The target was riboflavin kinase from an unclassified Candidatus Bathyarchaeota archaeon: MREELRTNLLVVRGKVFTGSGEGGKFVRLLWFRRQVKEKLNFDPYPGTLNLFLEDEDAQSLMDLYGEGLGFKIKPKDGFCSGRLYRALIADAVHGAVIKPCIPNYPRNILEIIAPVHLRSFINLRDGDVVEVKIWFR

The starting binder was a nanobody: DVQLVESGGGLVQAGGSLRLSCAASGFRFSDYYMYWGRQAPGKGREWVSGVNADGPMTAYASSVKGRFTISRDNAKNTLYLQMNNLKPEDTALYYCARWNKGGFLGDYWGQGTQVTVSS

Computed backbone of the complex, before any changes:
Amino acid sequence: MREELRTNLLVVRGKVFTGSGEGGKFVRLLWFRRQVKEKLNFDPYPGTLNLFLEDEDAQSLMDLYGEGLGFKIKPKDGFCSGRLYRALIADAVHGAVIKPCIPNYPRNILEIIAPVHLRSFINLRDGDVVEVKIWFR
Amino acid sequence: DVQLVESGGGLVQAGGSLRLSCAASGFRFSDYYMYWGRQAPGKGREWVSGVNADGPMTAYASSVKGRFTISRDNAKNTLYLQMNNLKPEDTALYYCARWNKGGFLGDYWGQGTQVTVSS
């Protein structure tokens, strides 16, 4: 008997933080942008919003990341694979969580893409707490 | 060139403590999220603890929370891991890493320092 998933929605909260300046480069790549458009039907702003998660939320995500859900991103040469999960950021903007398939990827980082520059659009600064709803399906 | 050099490992009895250091060079250390990972014999690599660039945000794997403390000294370009109440299952090669935002290009990491916890 196949066990059904209890929820297809996870709500997490994280603090906005700034990483290195390299985040926008992969989102500009045509092979990545086409897959986002094909699978999620939006053109991403060339950058990511990064959230620092509390340990409990990070653990909940890790449990769901391992279940083979979401949309697979097929990489080009020199890049790792990854997955996309539909998301609603701050109850205001539809976008996606992107999870690279790197074994030691930090559990407490949530990377978000969206069709707009989230910091400007919803006036976010480092340290602000943002709620993100994430669908696993 | 980015260099990350770990030190402070060794042999310690269960219940003991060690303090690991990671000396960073070749980049502006204060701009980067930094983390510790470890690899136990016969196992895959796992994330242990991370800290944001300016230091106040820290996070831990559930297996080490309450026992390990990450810190950084941006003036000395050094990342630390204080490990208390060590257990045999903490035996691993410990490495520090610089998070490469975007994730798809991989992270920079050092050669590691061996921690061996005897029962």

The site combined a hydrophobic patch around target Phe17, Phe52, Pro106 and Ile109, a glycine-rich stretch from Gly19 to Gly23, and a second hydrophobic cluster around Phe26, Phe79, Ile98 and Pro100. The nanobody reached it with all three CDR loops and part of its framework. Numbering is sequential along each chain and follows no antibody scheme. All structures and binding changes were computed predictions, not experimental observations. Each mutant was made from, and compared with, the best design so far, called the incumbent.

Changing binder glycine 106 to serine, in CDR3, made the modelled interaction much weaker. The glycine had only grazed target Ile102, and the mutant could not be placed reliably on the target. So small a contact explained little, although the loop may have needed glycine's backbone freedom.

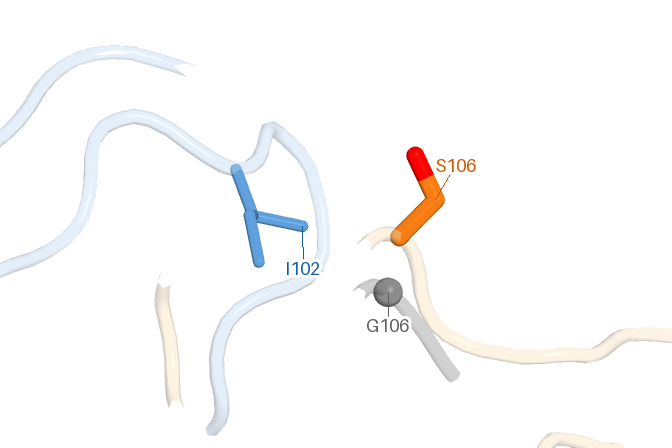
Glycine 106 to serine near target Ile102, with the old side chain gray, the new one orange and target residues blue. Only one of the repeated predictions is pictured each time, with dashes for its possible hydrogen bonds; the text follows the consensus of the predictions, so the two can differ.

With CDR3 glycine 102 to asparagine, predicted binding fell sharply. The glycine backbone had hydrogen-bonded to target Glu111, whereas the mutant had no dependable bound arrangement. An added side chain may have crowded this part of the loop.

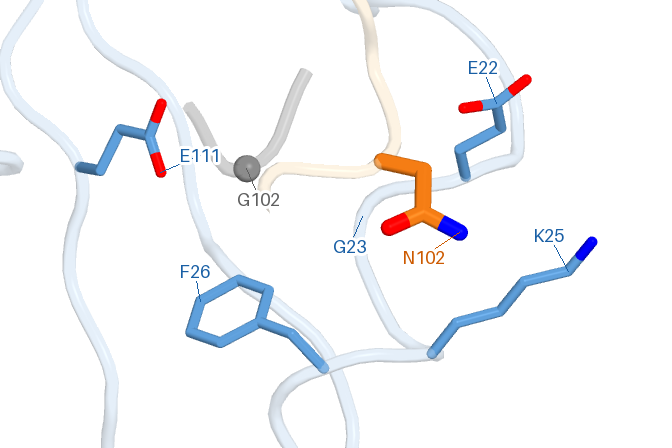
Glycine 102 to asparagine, overlaid on the earlier design's pose, with target Glu22, Gly23, Lys25, Phe26 and Glu111.

Mutating CDR3 lysine 101 to serine strengthened the modelled interaction, and this mutant became the incumbent. Lysine had rested against target Gly19 and Gly23. Serine lay against Glu22 and hydrogen-bonded to the Gly23 backbone, Thr48 and Glu111, while binder Trp99 gained contact with target Asn50. A short polar side chain apparently suited this spot better than a long, positive one.

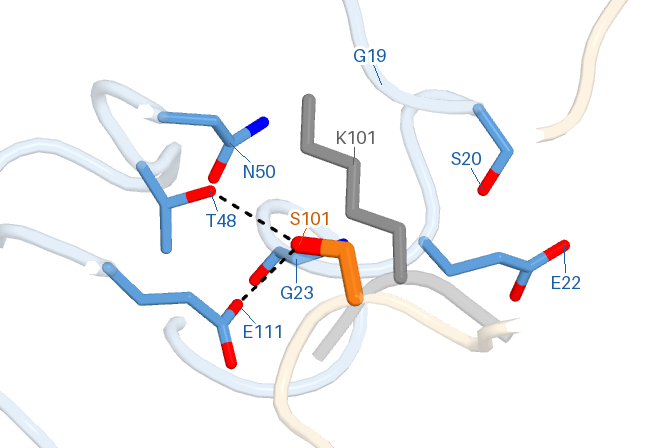
Lysine 101 to serine among target Gly19, Glu22, Gly23, Thr48 and Glu111.

Aspartate 107 to asparagine, in CDR3, gave a stronger modelled interaction and was carried forward. Aspartate had made no lasting target contact, and asparagine only brushed Ile102. Binder Tyr95 gained packing against target Asn104, but binder Tyr35 lost its hydrogen bond to that residue, and binder Trp47 lost contact with target Asn108. These mixed shifts gave no clear explanation, though removing the charge may have helped.

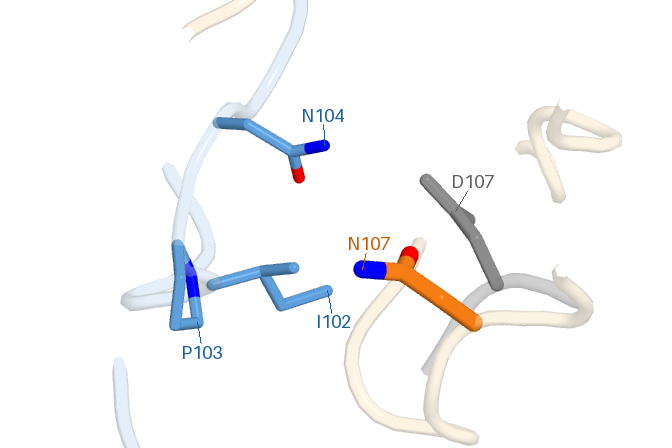
Aspartate 107 to asparagine beside target Ile102, Pro103 and Asn104.

The CDR1 mutation arginine 28 to threonine left predicted binding about the same and was not kept. Neither residue engaged the target steadily, consistent with a position outside the interface.

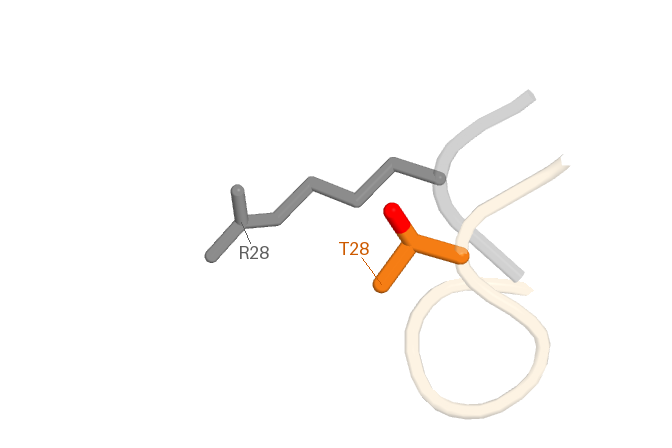
Arginine 28 to threonine, with no target residue near enough to draw.

For CDR3 phenylalanine 104 to tyrosine, the modelled interaction was essentially unchanged, so the incumbent stayed. Phenylalanine had nestled among target Phe26, Phe79, Ser81, Gly82, Ile98 and Pro100, with a backbone-to-backbone hydrogen bond to Cys80. Tyrosine, which adds a hydroxyl to the ring, retained only Phe79. The contacts did not explain why this loss cost so little.

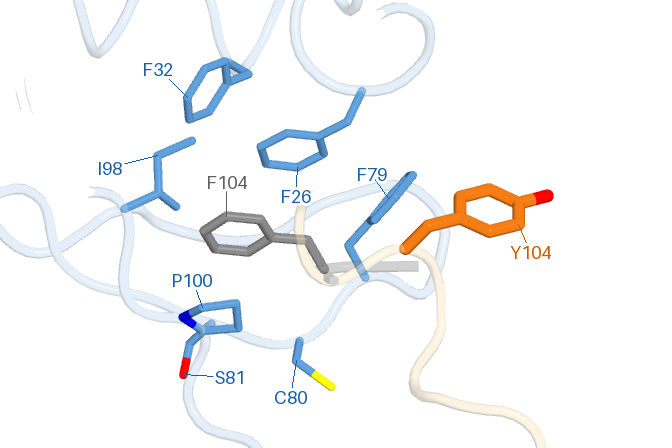
Phenylalanine 104 to tyrosine with target Phe26, Phe79, Cys80, Ile98 and Pro100.

Taking CDR3 glycine 102 to lysine weakened the modelled interaction. Lysine reached target Glu22, but the backbone hydrogen bond to Glu111 disappeared. Even a positive side chain beside an acidic residue apparently could not make up for what glycine had allowed.

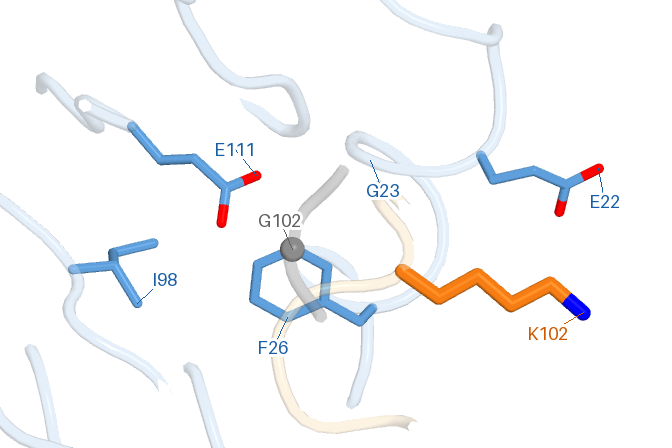
Glycine 102 to lysine near target Glu22, Phe26 and Glu111.

After the CDR1 mutation tyrosine 33 to isoleucine, predicted binding was far weaker. Tyrosine had lain against target Phe17, Phe52, Pro106 and Ile109 and hydrogen-bonded to Asn108. No trustworthy placement emerged for the mutant. Isoleucine is hydrophobic but lacks both the broad ring and the hydroxyl, and either loss could have mattered.

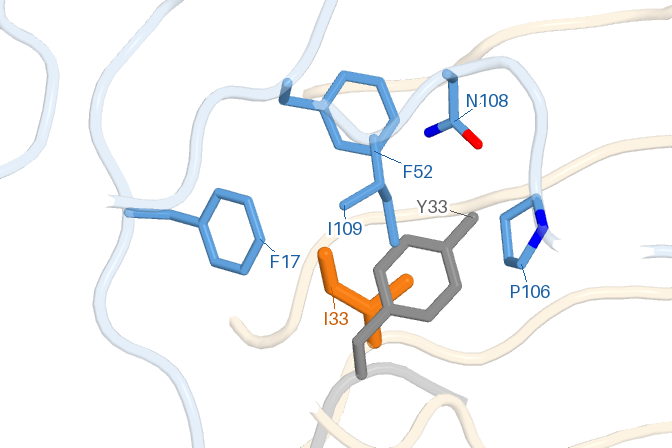
Tyrosine 33 to isoleucine with target Phe17, Phe52, Pro106, Asn108 and Ile109.

Aspartate 31 to serine, in CDR1, made little difference to the modelled interaction and was set aside. Both residues merely skimmed target Gly19 and Ser20, suggesting that the charge contributed little.

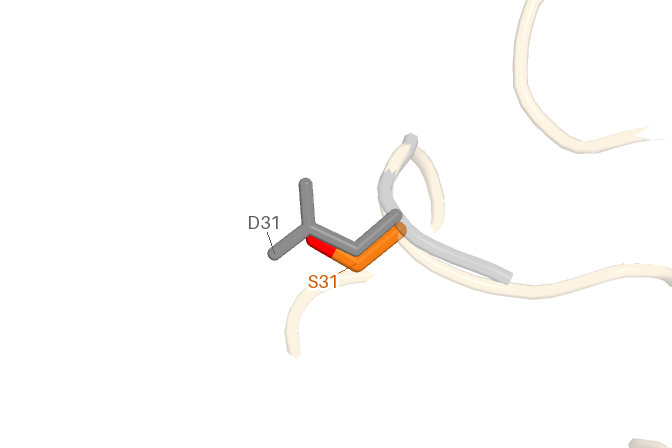
Aspartate 31 to serine, with no target residue within drawing distance.

Switching CDR2 methionine 57 to lysine greatly weakened the modelled interaction. Both side chains touched target Lys15 and Phe52, although binder Trp99 lost a hydrogen bond to target Tyr105 in the mutant. Similar contacts can hide different chemistry, and a positive charge beside target Lys15, on an otherwise hydrophobic surface, was probably costly.

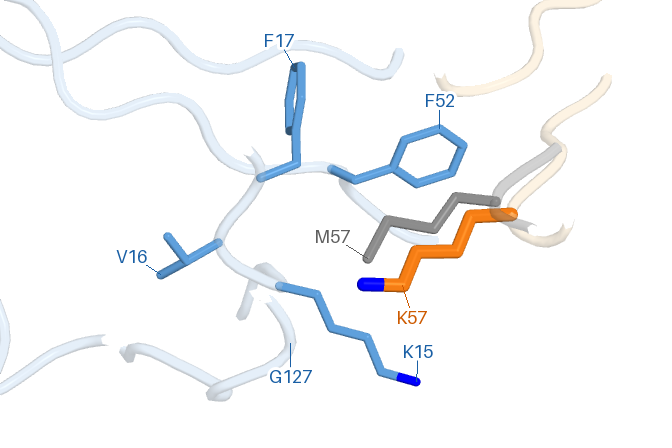
Methionine 57 to lysine beside target Lys15, Phe17 and Phe52.

With CDR3 glycine 103 to alanine, predicted binding held roughly steady, and the incumbent remained. Either residue made only glancing contact with target Pro100, Ile102 and Glu111. There seemed to be room for a methyl group but no benefit from it.

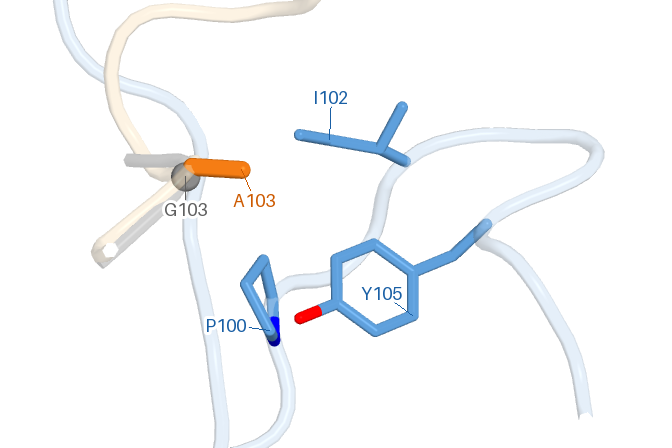
Glycine 103 to alanine near target Pro100, Ile102 and Tyr105.

Changing CDR3 serine 101 to aspartate made the modelled interaction stronger and produced a new incumbent. In the preceding incumbent, serine had hydrogen-bonded to target Thr48 and, backbone to backbone, to Gly23. Aspartate gave up Thr48, kept the Gly23 bond and settled along Gly19 to Gly23, hydrogen-bonding to the backbone from Ser20 through Gly23 and to the Ser20 side chain.

This target loop ran into the start of a helix, where exposed backbone NH groups often cradle an anion. That arrangement probably outweighed repulsion from nearby target Glu22, and it fitted the ranking of aspartate over serine over lysine. Binder Tyr35 and Trp47 also gained packing against target Asn104 and Asn108, respectively.

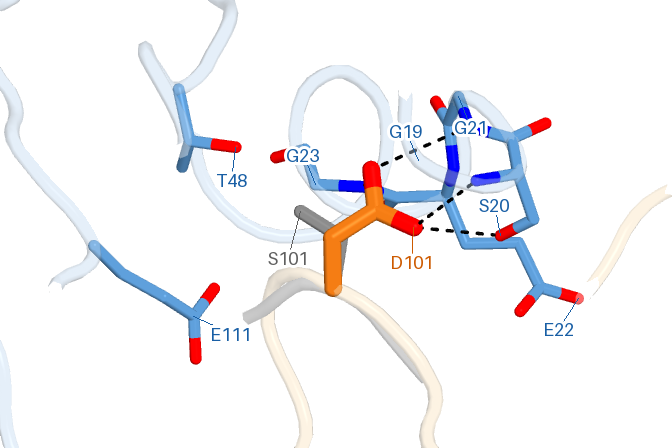
Serine 101 to aspartate with target Gly19 through Gly23, Thr48 and Glu111.

The CDR1 mutation aspartate 31 to leucine had no clear effect on predicted binding and was not retained. Leucine, like aspartate, scarcely reached target Gly19 and Ser20, so its hydrophobic surface presumably went unused.

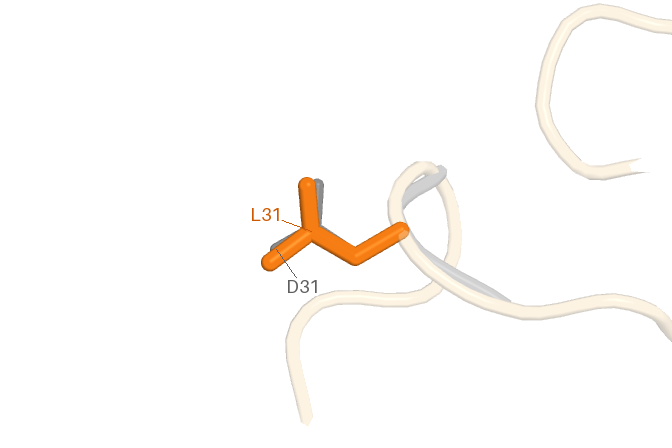
Aspartate 31 to leucine, with no target residue close enough to show.

Methionine 57 to glutamine, in CDR2, yielded a weaker modelled interaction. Methionine had covered target Lys15, Phe17 and Phe52, whereas glutamine kept only Phe52. Binder Tyr33 also parted from target Phe17, and binder Ala59 from target Phe52. Together with the lysine result, this suggested a preference for a nonpolar side chain, with positive charge costing more than neutral polarity.

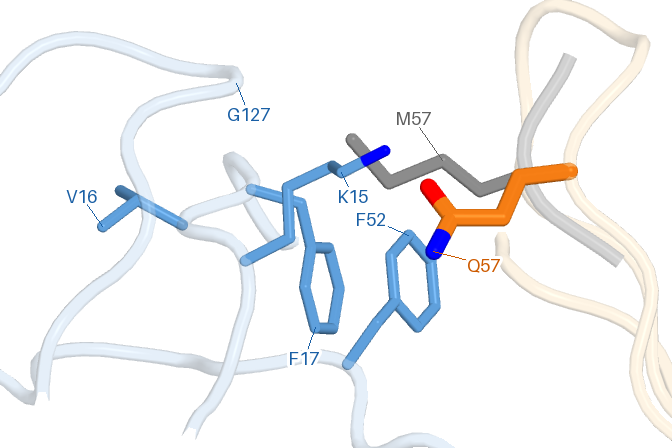
Methionine 57 to glutamine beside target Lys15, Phe17 and Phe52.

On mutating CDR3 glycine 102 to aspartate, the modelled interaction became much weaker. Aspartate touched target Lys25 and Phe26 and hydrogen-bonded to the Phe26 backbone, but the Glu111 bond was gone. Neighbouring binder Asp101 also lost packing against target Gly21 and Glu22, along with its bond to the Glu22 backbone. Neutral, positive and negative replacements had all lowered predicted binding, pointing to glycine's small size or flexibility as the requirement.

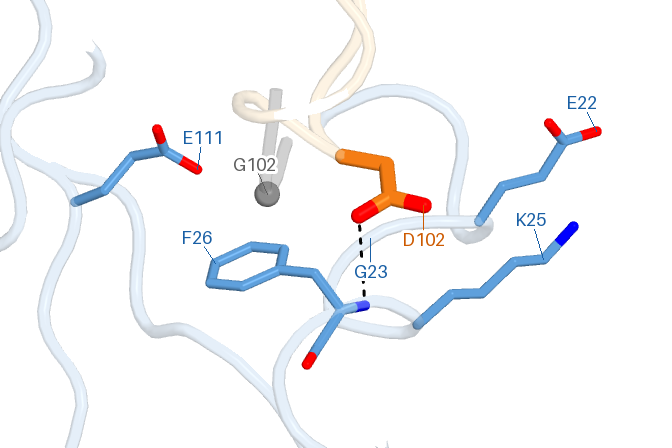
Glycine 102 to aspartate among target Glu22, Gly23, Lys25, Phe26 and Glu111.

Tyrosine 35 to isoleucine, in CDR1, reduced predicted binding. Tyrosine had spanned target Asn104 and Pro106, while isoleucine reached only Pro106. Binder Tyr33 lost its hydrogen bond to target Asn108, and binder Trp47 and Trp99 lost contact with target Asn108 and Asn50, respectively. The ring may therefore have helped position its aromatic neighbours.

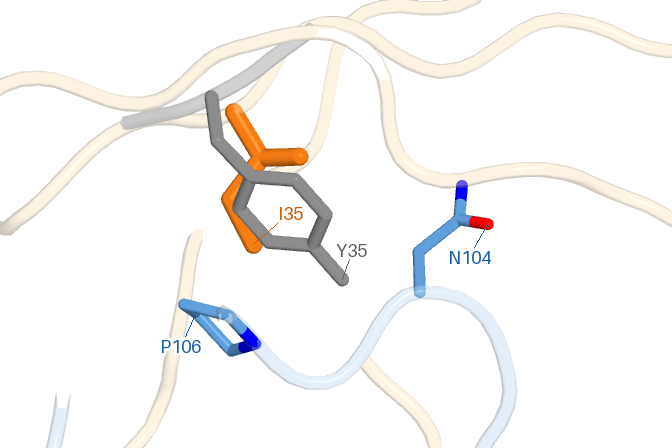
Tyrosine 35 to isoleucine near target Asn104 and Pro106.

The best design carried aspartate at position 101, reached by way of serine, and asparagine at 107. Its interface was predicted with confidence, and its modelled interaction was much stronger than that of the start. Its sequence was: DVQLVESGGGLVQAGGSLRLSCAASGFRFSDYYMYWGRQAPGKGREWVSGVNADGPMTAYASSVKGRFTISRDNAKNTLYLQMNNLKPEDTALYYCARWNDGGFLGNYWGQGTQVTVSS

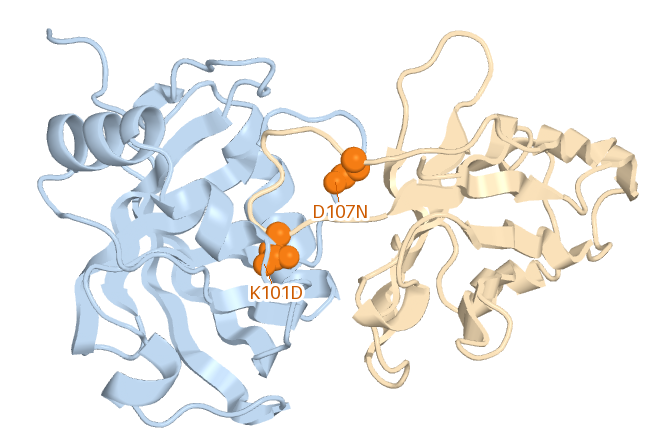
The whole final complex, with the target pale blue, the binder pale orange and side chains that differ from the start as orange spheres.

For this target, the predictions favored aspartate at binder position 101 to meet the backbone of the glycine-rich stretch, followed by glycine at 102 to bond with target Glu111. Over the hydrophobic patch and its rim, they favored the binder's aromatic Tyr33 and Tyr35 and nonpolar Met57. They also preferred glycine to serine at 106 and asparagine to aspartate at 107, despite little direct contact.

Binder Trp47 and Trp99 supplied further packing, and binder Lys65 formed a salt bridge with target Asp55, but none was varied. Binder Phe104 occupied the second hydrophobic cluster, with tyrosine faring similarly, and positions 28, 31 and 103 tolerated the mutations tried. The changes to avoid in the binder, as modelled, were side chains at 102, serine at 106, isoleucine at 33 or 35, polar or positive residues at 57, and lysine at 101.